Side-chain changes in a minibinder against a ubiquinol-cytochrome c chaperone domain

The target, a ubiquinol-cytochrome c chaperone domain-containing protein from Parvibaculaceae: MFLDRLLATFRARRKNDPVLRALYGTIMAQARQPYFFAKLKVPDTVDGRFDMVILHTYLVVARLRHGGETAEALSQDLFDHMFRDMDQALREMGVGDMGIGKRIQKMAAKFYGRGDAYDAGLEADDDMVLQEAIARNIFAAQEAPMEQVAALAGYMRAARQELATQSLDDVCAGRLRFPAPDVAAA

The starting design, a 69-residue minibinder with four helices: SSRELRLELRRQLVDPGVPPKDVFNLFVAVVKAARPEDLDEVMVLFFELVVYAGLEEYERLREEWRASQ

In silico complex, binder last:
Amino acid sequence: MFLDRLLATFRARRKNDPVLRALYGTIMAQARQPYFFAKLKVPDTVDGRFDMVILHTYLVVARLRHGGETAEALSQDLFDHMFRDMDQALREMGVGDMGIGKRIQKMAAKFYGRGDAYDAGLEADDDMVLQEAIARNIFAAQEAPMEQVAALAGYMRAARQELATQSLDDVCAGRLRFPAPDVAAA
Amino acid sequence: SSRELRLELRRQLVDPGVPPKDVFNLFVAVVKAARPEDLDEVMVLFFELVVYAGLEEYERLREEWRASQ
């Protein structure tokens, strides 16, 4: 029994879990949509693009939260998979032991802080709470374009609703859909 | 230089016409030229490579690269 649990834990950390790969792939495909950068004016920089990866990862994690033990474990495994894949790839390509672990912790802290702010914004009755979180988190290096911030807030609410209509069984099998990036413009 | 490689990679990442293999190979060059102060940027560029190529193509390119080492 104990050995079986240890072996199950070891297997769950394998990088080729098809469910985790499917979720990871869907998040990355949506986060790259040109509309966010061209029309919603998210900075078309390394940081702005990564902020969209964070935002979409948050939406999936939030959908899985409180979905039971399997869904909550999957949300943690998704996060660990993304960073483990990166760590392994960079080390294989020649990045030495130059503080990658500390930098992963720093990125993880950024993800969790962003998630807390998005949670508060989405739960508040006043949409300005979410809009201010978006303005700070995504547009901090420049004056935020509040019309586009409001549209991105509308997108986040539409995406949360779209994911909520998709069963936990489907999401836990690696099947999920995001709405079109311009969903709030219509 | 390391900075020049990172700038070119950023240019290619926003150009939908660059073959994913070329972007991948440039990313490897960026990693090999990286200094400790570059690592935060390189980590974000990694996620952008996966976004650019798509997960399946990224994994195929990585396996091909590993086999050639």
């Amino acid at each position: 029994m104990f050995l079986d649990r240890l072996l199950a834990t070891f297997r769950a950390r394998r990088k080729n879990d098809p469910v985790l790969r499917a979720l990871y792939g869907t998040i990355m495909a949506q986060a790259r949509q040109p509309y966010f950068f061209a029309k919603l004016k998210v900075p078309d920089t390394v940081d702005g693009r990564f902020d969209m990866v964070i935002l979409h990862t948050y939406l999936v994690v939030a959908r899985l939260r409180h979905g039971g033990e399997t869904a909550e474990a999957l949300s943690q495994d998704l996060f660990d998979h993304m960073f483990r894949d990166m760590d392994q790839a960079l080390r294989e390509m020649g990045v030495g032991d130059m503080g990658i672990g500390k930098r992963i912790q720093k990125m993880a802290a950024k993800f969790y802080g962003r998630g807390d702010a998005y949670d508060a914004g989405l739960e508040a009755d006043d949409d300005m709470v979410l809009q201010e979180a978006i303005a700070r988190n995504i547009f901090a290096a420049q004056e935020a374009p509040m019309e586009q911030v409001a549209a991105l807030a509308g997108y986040m609410r539409a995406a949360r609703q779209e994911l909520a209509t998709q069963s936990l069984d489907d999401v836990c099998a690696g099947r999920l859909r995001f709405p079109a990036p311009d969903v709030a413009a219509a | 230089s390391s900075r020049e490689l990172r700038l070119e990679l950023r240019r290619q990442l926003v150009d939908p016409g660059v073959p994913p293999k070329d972007v991948f190979n440039l990313f490897v060059a960026v990693v090999k030229a990286a200094r400790p102060e570059d690592l935060d940027e390189v980590m974000v560029l990694f996620f952008e490579l996966v976004v650019y190529a798509g997960l399946e193509e990224y994994e195929r390119l990585r396996e091909e690269w590993r086999a050639s080492q």

The target site is largely helical. Phe50, Met82, Phe83, Met86, Leu90, Met93 and Met107 supply much of its nonpolar surface, while Arg21, Asp47, Arg49, Asp85, Glu92 and Arg103 offer charges. All structures and binding effects described here are predicted by computation, and none is measured in a laboratory.

Each trial changes the reference, meaning the best binder so far, and is compared with it. The starting design is the first reference.

Trial 1. Is Met43Ile together with Arg62Phe bad news for predicted binding?

Result: Yes, very bad news, and the reference stays. On the binder's third helix, Ile43 trades target Ile104 for Ile100. On its fourth, Phe62 reaches target Met93 but gives up the arginine's salt bridges to target Asp85 and Glu92. Either change could be responsible.

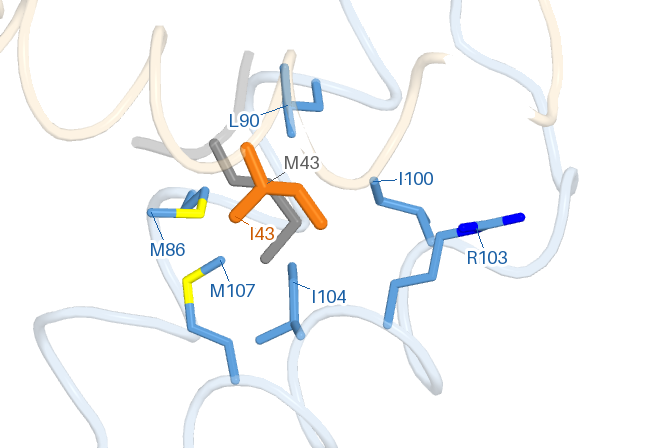
Met43Ile beside target Met86, Ile100, Ile104 and Met107, with the old side chain gray, the new one orange and target residues blue. Here and below, any dashes link polar atoms that lie close in one sampled model; the text counts only contacts that most of the models share.

Trial 2. In what direction, if any, do Val31Tyr and Tyr52Gln move predicted binding?

Result: It stays about level, and neither is kept. Val31, on the binder's second helix, touches target Met93. Tyrosine also reaches target Gly94 and Ile100 and hydrogen-bonds to the Leu90 backbone. Binder position 52 goes from grazing target Arg32 to making a backbone hydrogen bond with it. Packing lost by binder Leu39, Val42 and Phe46 may offset these gains.

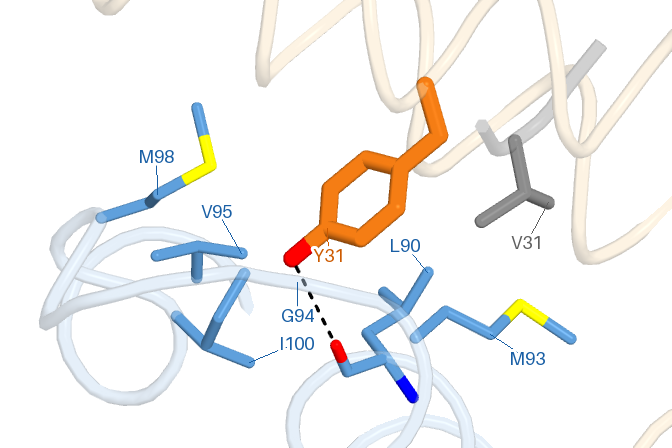
Val31Tyr with target Leu90, Met93, Gly94 and Ile100.

Trial 3. Are Arg10Glu and Met43Ile tolerated without loss of predicted affinity?

Result: No, affinity is predicted to fall, so the reference stands. Position 10, on the binder's first helix, still touches target Val46 despite its reversed charge, while Ile43 again loses target Ile104. Flexible methionine may fit here better than shorter, branched isoleucine, though that change is never tested alone.

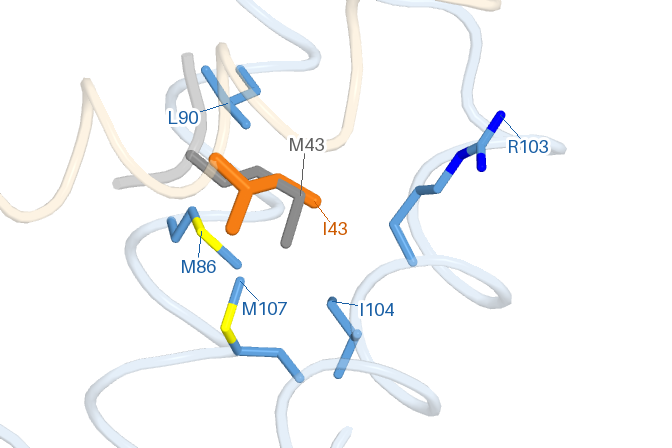
Met43Ile with target Met86, Arg103, Ile104 and Met107.

Trial 4. After Val44Met and Phe46Tyr, is the binder expected to attach better than before?

Result: Yes, it attaches better in the model, and this variant becomes the reference. Both positions lie on the binder's third helix. The longer Met44 keeps target Val46 and Phe50 and adds Asp47. Binder Tyr46 stays against target Met86 and Ala89 but leaves Asp85. Because the changes come together, neither can take the credit.

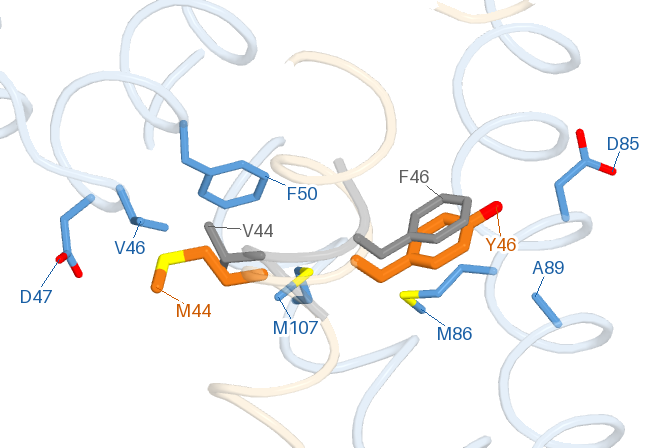
Val44Met and Phe46Tyr with target Val46, Asp47, Phe50, Met86 and Ala89.

Trial 5. Do Phe27Trp and Arg35Leu spell bad news for modelled binding?

Result: Yes, the predicted loss is large, and both are dropped. Trp27, on the binder's second helix, meets target Leu90 and Met93 as phenylalanine does, but binder Phe24 and Val42 lose their hold on that patch, so the larger ring may crowd its neighbours. In a binder loop, Leu35 loses the arginine's faint contact with target Met98.

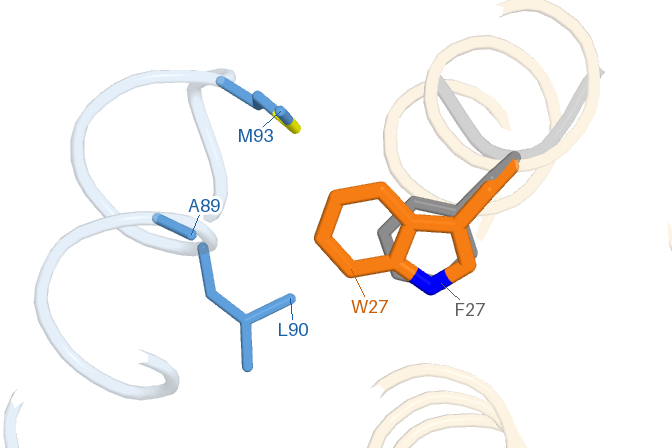
Phe27Trp with target Ala89, Leu90 and Met93.

Trial 6. Which way, if at all, does Glu59His move computed binding?

Result: Sharply downward, so the reference keeps Glu59. This glutamate on the fourth helix forms a salt bridge with target Arg21, whereas histidine, usually uncharged, merely rests against it. The charge pair probably matters, although binder Arg10 and Leu13 also lose contacts elsewhere.

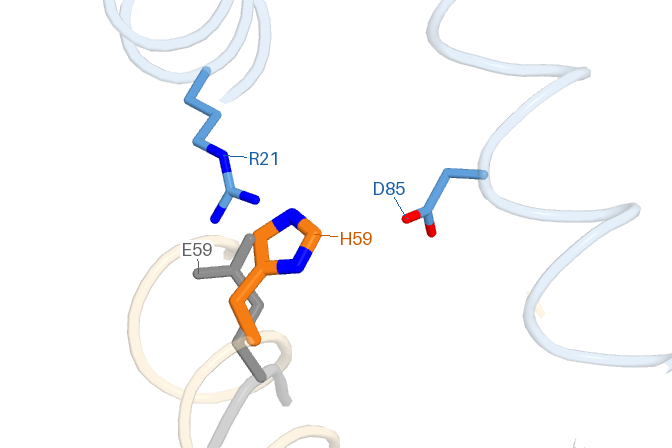
Glu59His with target Arg21 and Asp85.

Trial 7. Is Leu45Gln tolerated with its expected affinity intact?

Result: No, predicted affinity drops, and leucine stays. Leu45, on the binder's third helix, lies against target Val46, while polar glutamine finds no lasting partner. Binder Arg10 and Leu13 also leave that valine, which suggests that Leu45 supports a small nonpolar cluster around it.

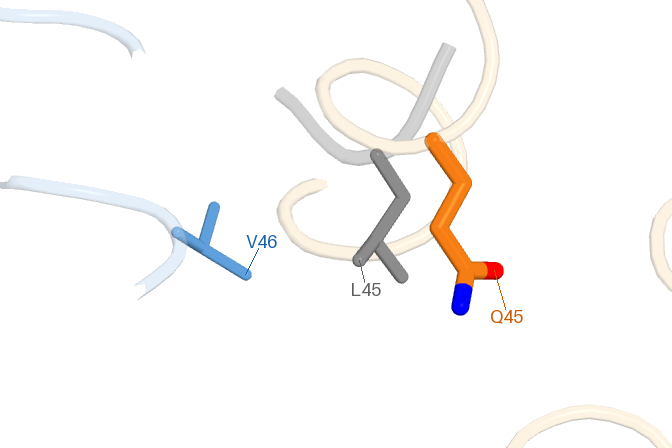
Leu45Gln with target Val46.

Trial 8. With Met44Val and Arg62Met, is the binder predicted to attach better?

Result: Yes, modelled attachment improves, making this the new reference. Binder position 44 returns to valine, keeping target Phe50 and releasing Val46 and Asp47. Binder Met62 retains target Ala89 and exchanges a salt bridge to Glu92 for contact with Met93. A flexible nonpolar chain plausibly suits that surface, but its effect is not isolated, and Phe62 has the same partners in the much poorer variant of trial 1.

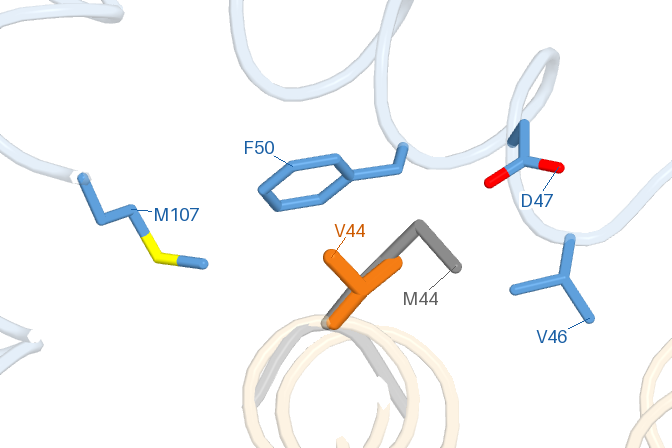
Met44Val with target Val46, Asp47 and Phe50.

Trial 9. Is Arg10Tyr bad news for computed binding?

Result: Yes, by a wide margin, and the reference keeps Arg10. Both side chains touch target Val46, but only arginine can form the salt bridge it now makes with target Asp47. Binder Leu13 and Val14 lose contacts too, so the bridge may help seat the first helix.

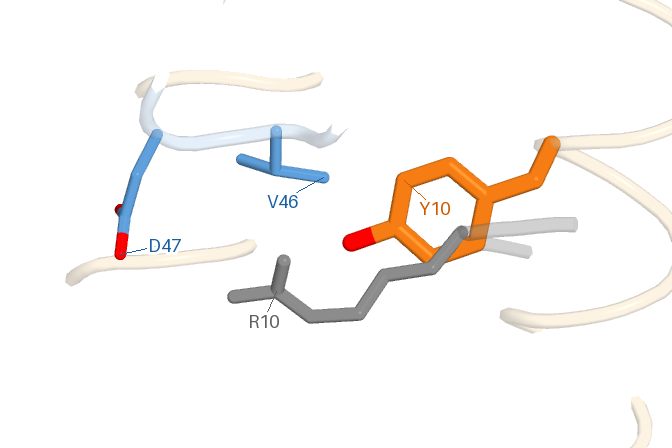
Arg10Tyr with target Val46 and Asp47.

Trial 10. In what direction, if any, do Leu13Ile and Pro36Val shift predicted binding?

Result: Downward, and the reference is unchanged. Binder Ile13 keeps the backbone hydrogen bond to target Arg49 but loses the leucine's contact with Val46. At the start of the binder's third helix, Val36 preserves the proline's contacts with target Met98 and Arg103. The cost could lie in lost packing or in losing proline's rigidity.

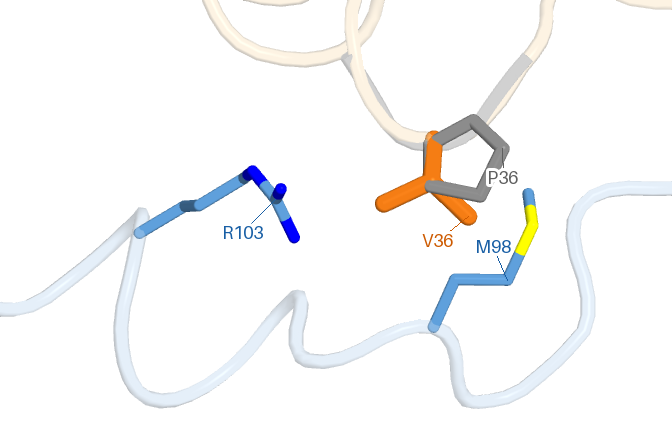
Pro36Val with target Met98 and Arg103.

Trial 11. Can the binder take Phe27Asn and Glu59Asp without losing modelled affinity?

Result: No, predicted affinity declines, and neither is carried forward. Binder Phe27 covers target Leu90 and Met93, while small, polar asparagine only brushes Met93. Binder Asp59 preserves the salt bridge to target Arg21, making the missing ring the likelier cause.

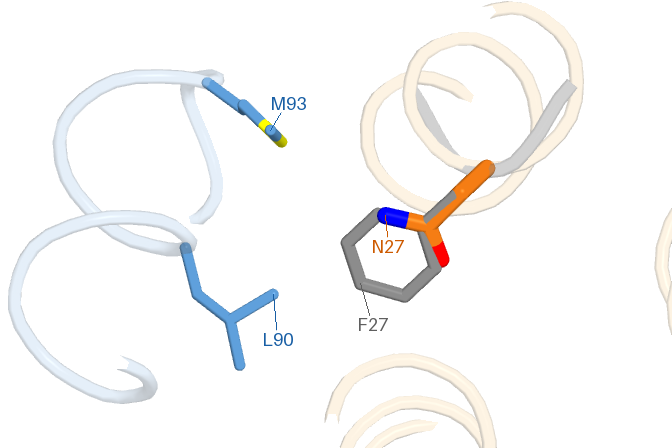
Phe27Asn with target Leu90 and Met93.

Trial 12. After Phe24Val and Phe47Tyr, does the binder attach better in the model?

Result: No, it is predicted to attach far less well, and the reference holds. Binder Val24 loses a marginal contact with target Met93. On the third helix, Tyr47 keeps most of the phenylalanine's partners and hydrogen-bonds to the backbone of target Met82, but loses Phe83. Placing a hydroxyl in such oily surroundings may cost more than that bond repays.

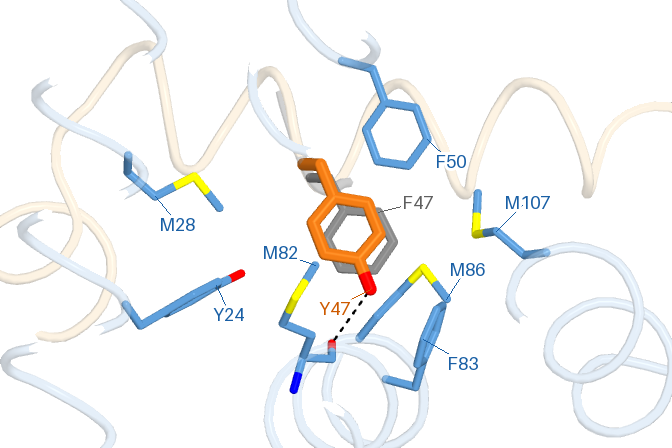
Phe47Tyr with target Phe50, Met82, Phe83, Met86 and Met107.

Trial 13. Does Glu37Ala mean bad news for predicted binding?

Result: No, it is neither good nor bad, and the reference keeps Glu37. Either side chain, early in the binder's third helix, only skims target Arg103, so this charge appears to contribute little.

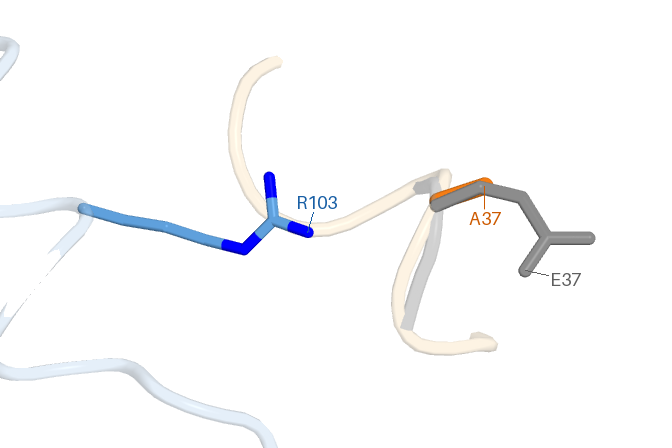
Glu37Ala with target Arg103.

Trial 14. Where, if anywhere, do Lys32Val and Met43Glu take computed binding?

Result: Far downward, and both are discarded. Binder position 32 hardly meets target Met93 in either form. Binder Glu43 gains a salt bridge to target Arg103 but loses the methionine's contacts with Ile104 and Met107, and binder Pro36 comes away from the target. A charge pair seems a poor substitute for nonpolar packing here.

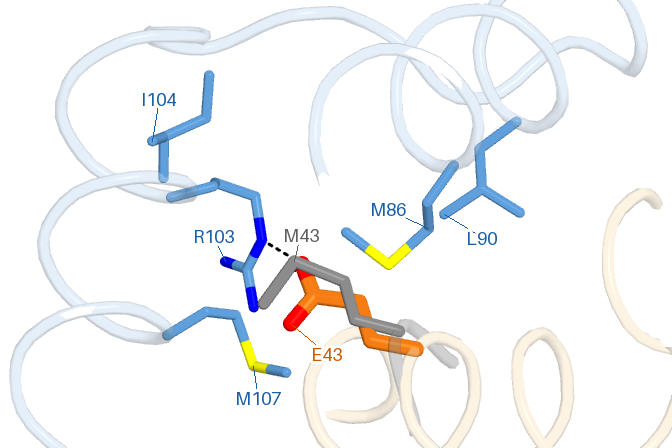
Met43Glu with target Met86, Arg103, Ile104 and Met107.

Trial 15. Are Tyr46Asp and Phe47Asn tolerated without loss of expected affinity?

Result: No, predicted affinity falls steeply, and the reference remains. Binder Tyr46 sits against target Met86, and Phe47 nestles among target Phe50, Met82, Phe83, Met86 and Met107. The variant cannot be placed reliably on the target, so its contacts are unknown. Replacing both rings with small polar groups presumably removes much of the interface core.

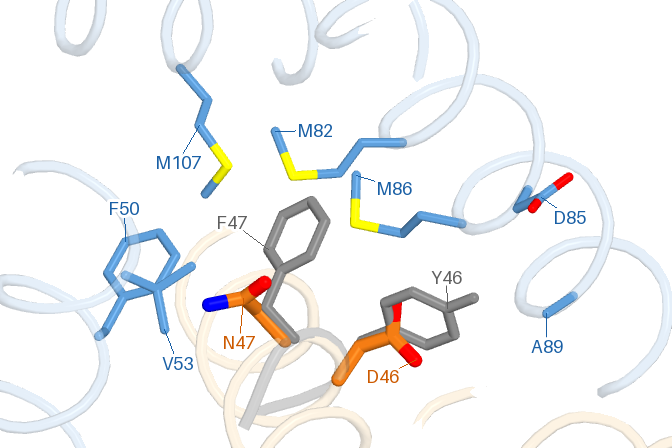
Tyr46Asp and Phe47Asn, with the variant overlaid on the reference pose, beside target Phe50, Met82, Met86 and Met107.

Trial 16. Is the binder predicted to attach better after Asp40Arg?

Result: No, modelled attachment is much weaker, so Asp40 stays. This aspartate on the binder's third helix pairs with target Arg103. Arginine pairs instead with target Asp47, touches Val46 and comes close to the positive Lys110. Binder Arg10 loses its own bridge to target Asp47, so both repulsion and competition may contribute.

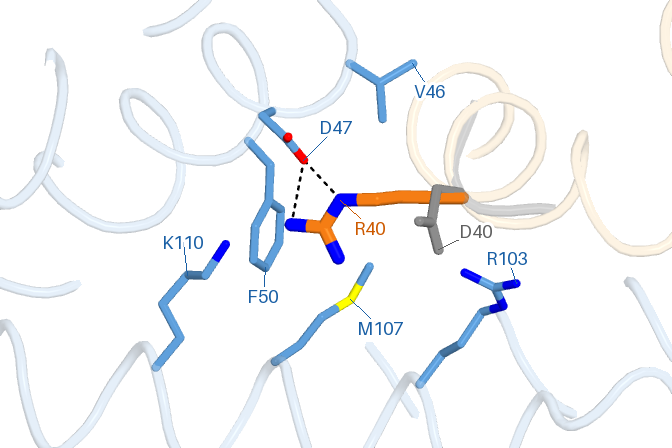
Asp40Arg, with the old binder overlaid on the new pose, beside target Val46, Asp47, Arg103 and Lys110.

Trial 17. Is Val51Ala bad news for modelled binding?

Result: No, the prediction is good news, and this variant becomes the reference. Near the end of the binder's third helix, alanine stops packing against target Arg32 but keeps the backbone hydrogen bond to it and the contact with Met28. Binder Phe47 now reaches target Met28, binder Val50 reaches target Tyr24, and binder Tyr52 gains a backbone hydrogen bond to target Arg32. The smaller side chain may let the helix settle closer.

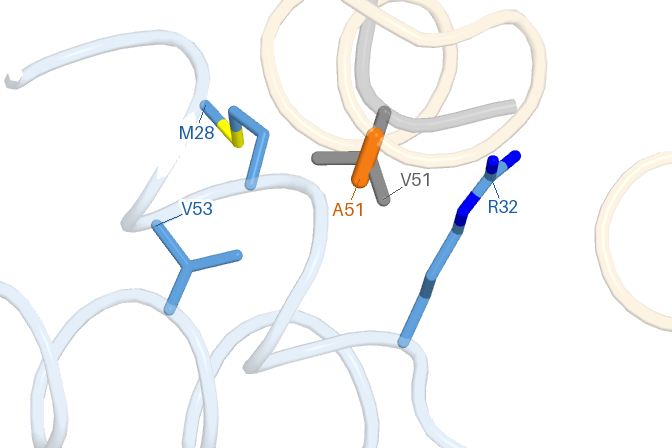
Val51Ala with target Met28, Arg32 and Val53.

Trial 18. In what direction, if any, do Arg10Leu and Val31Phe move predicted binding?

Result: Steeply downward, and neither is kept. Binder Phe31 adds target Val95 to the valine's partners, Leu90 and Met93. Binder Leu10 keeps target Val46 but loses the bridge to Asp47, and binder Leu13 and Val14 shed contacts. The resemblance to trial 9 points to the missing arginine, though the bulk of Phe31 may also matter.

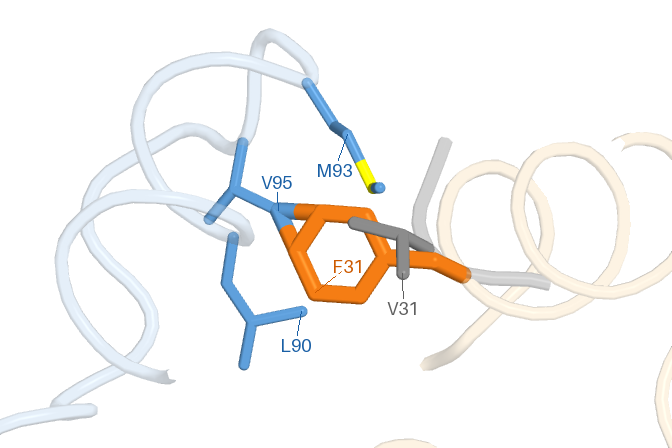
Val31Phe with target Leu90, Met93 and Val95.

The best design overall is the variant from trial 17, which differs from the start by Phe46Tyr, Val51Ala and Arg62Met and is predicted to bind far better.

Its sequence: SSRELRLELRRQLVDPGVPPKDVFNLFVAVVKAARPEDLDEVMVLYFELVAYAGLEEYERLMEEWRASQ

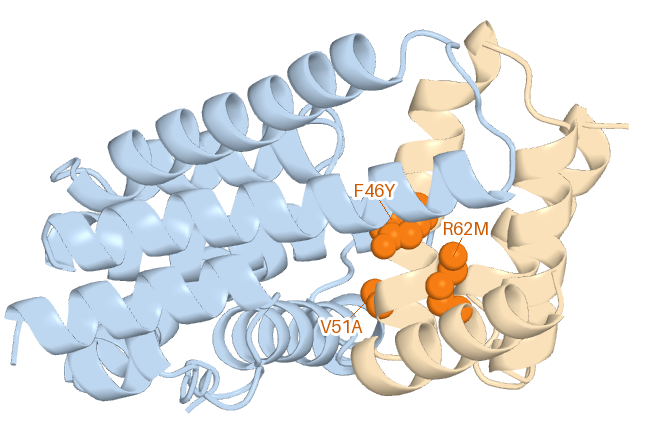
The whole final complex, with the target pale blue, the binder pale orange and side chains that differ from the start as orange spheres.

Against this target, the predictions favor a nonpolar core on the binder's third helix, with Phe47 among target Phe50, Met82 and Phe83, and flexible Met43 reaching target Ile104 and Met107. Around that core, they favor binder Phe27 over target Leu90 and Met93, binder Leu13 and Leu45 against target Val46, and a small alanine at binder position 51. Binder Tyr46 and Met62 belong to the best combination, although their separate contributions are unresolved.

The predictions also favor matched charges: binder Arg10 with target Asp47, binder Asp40 with target Arg103, and an acidic side chain at binder position 59 with target Arg21. They disfavor breaking these pairs or putting polar glutamine at binder position 45. On the less certain evidence of paired changes, they also disfavor polar groups at binder positions 27, 43 and 47, branching at 43 and a larger ring at 27, even where the change brings a new hydrogen bond or salt bridge.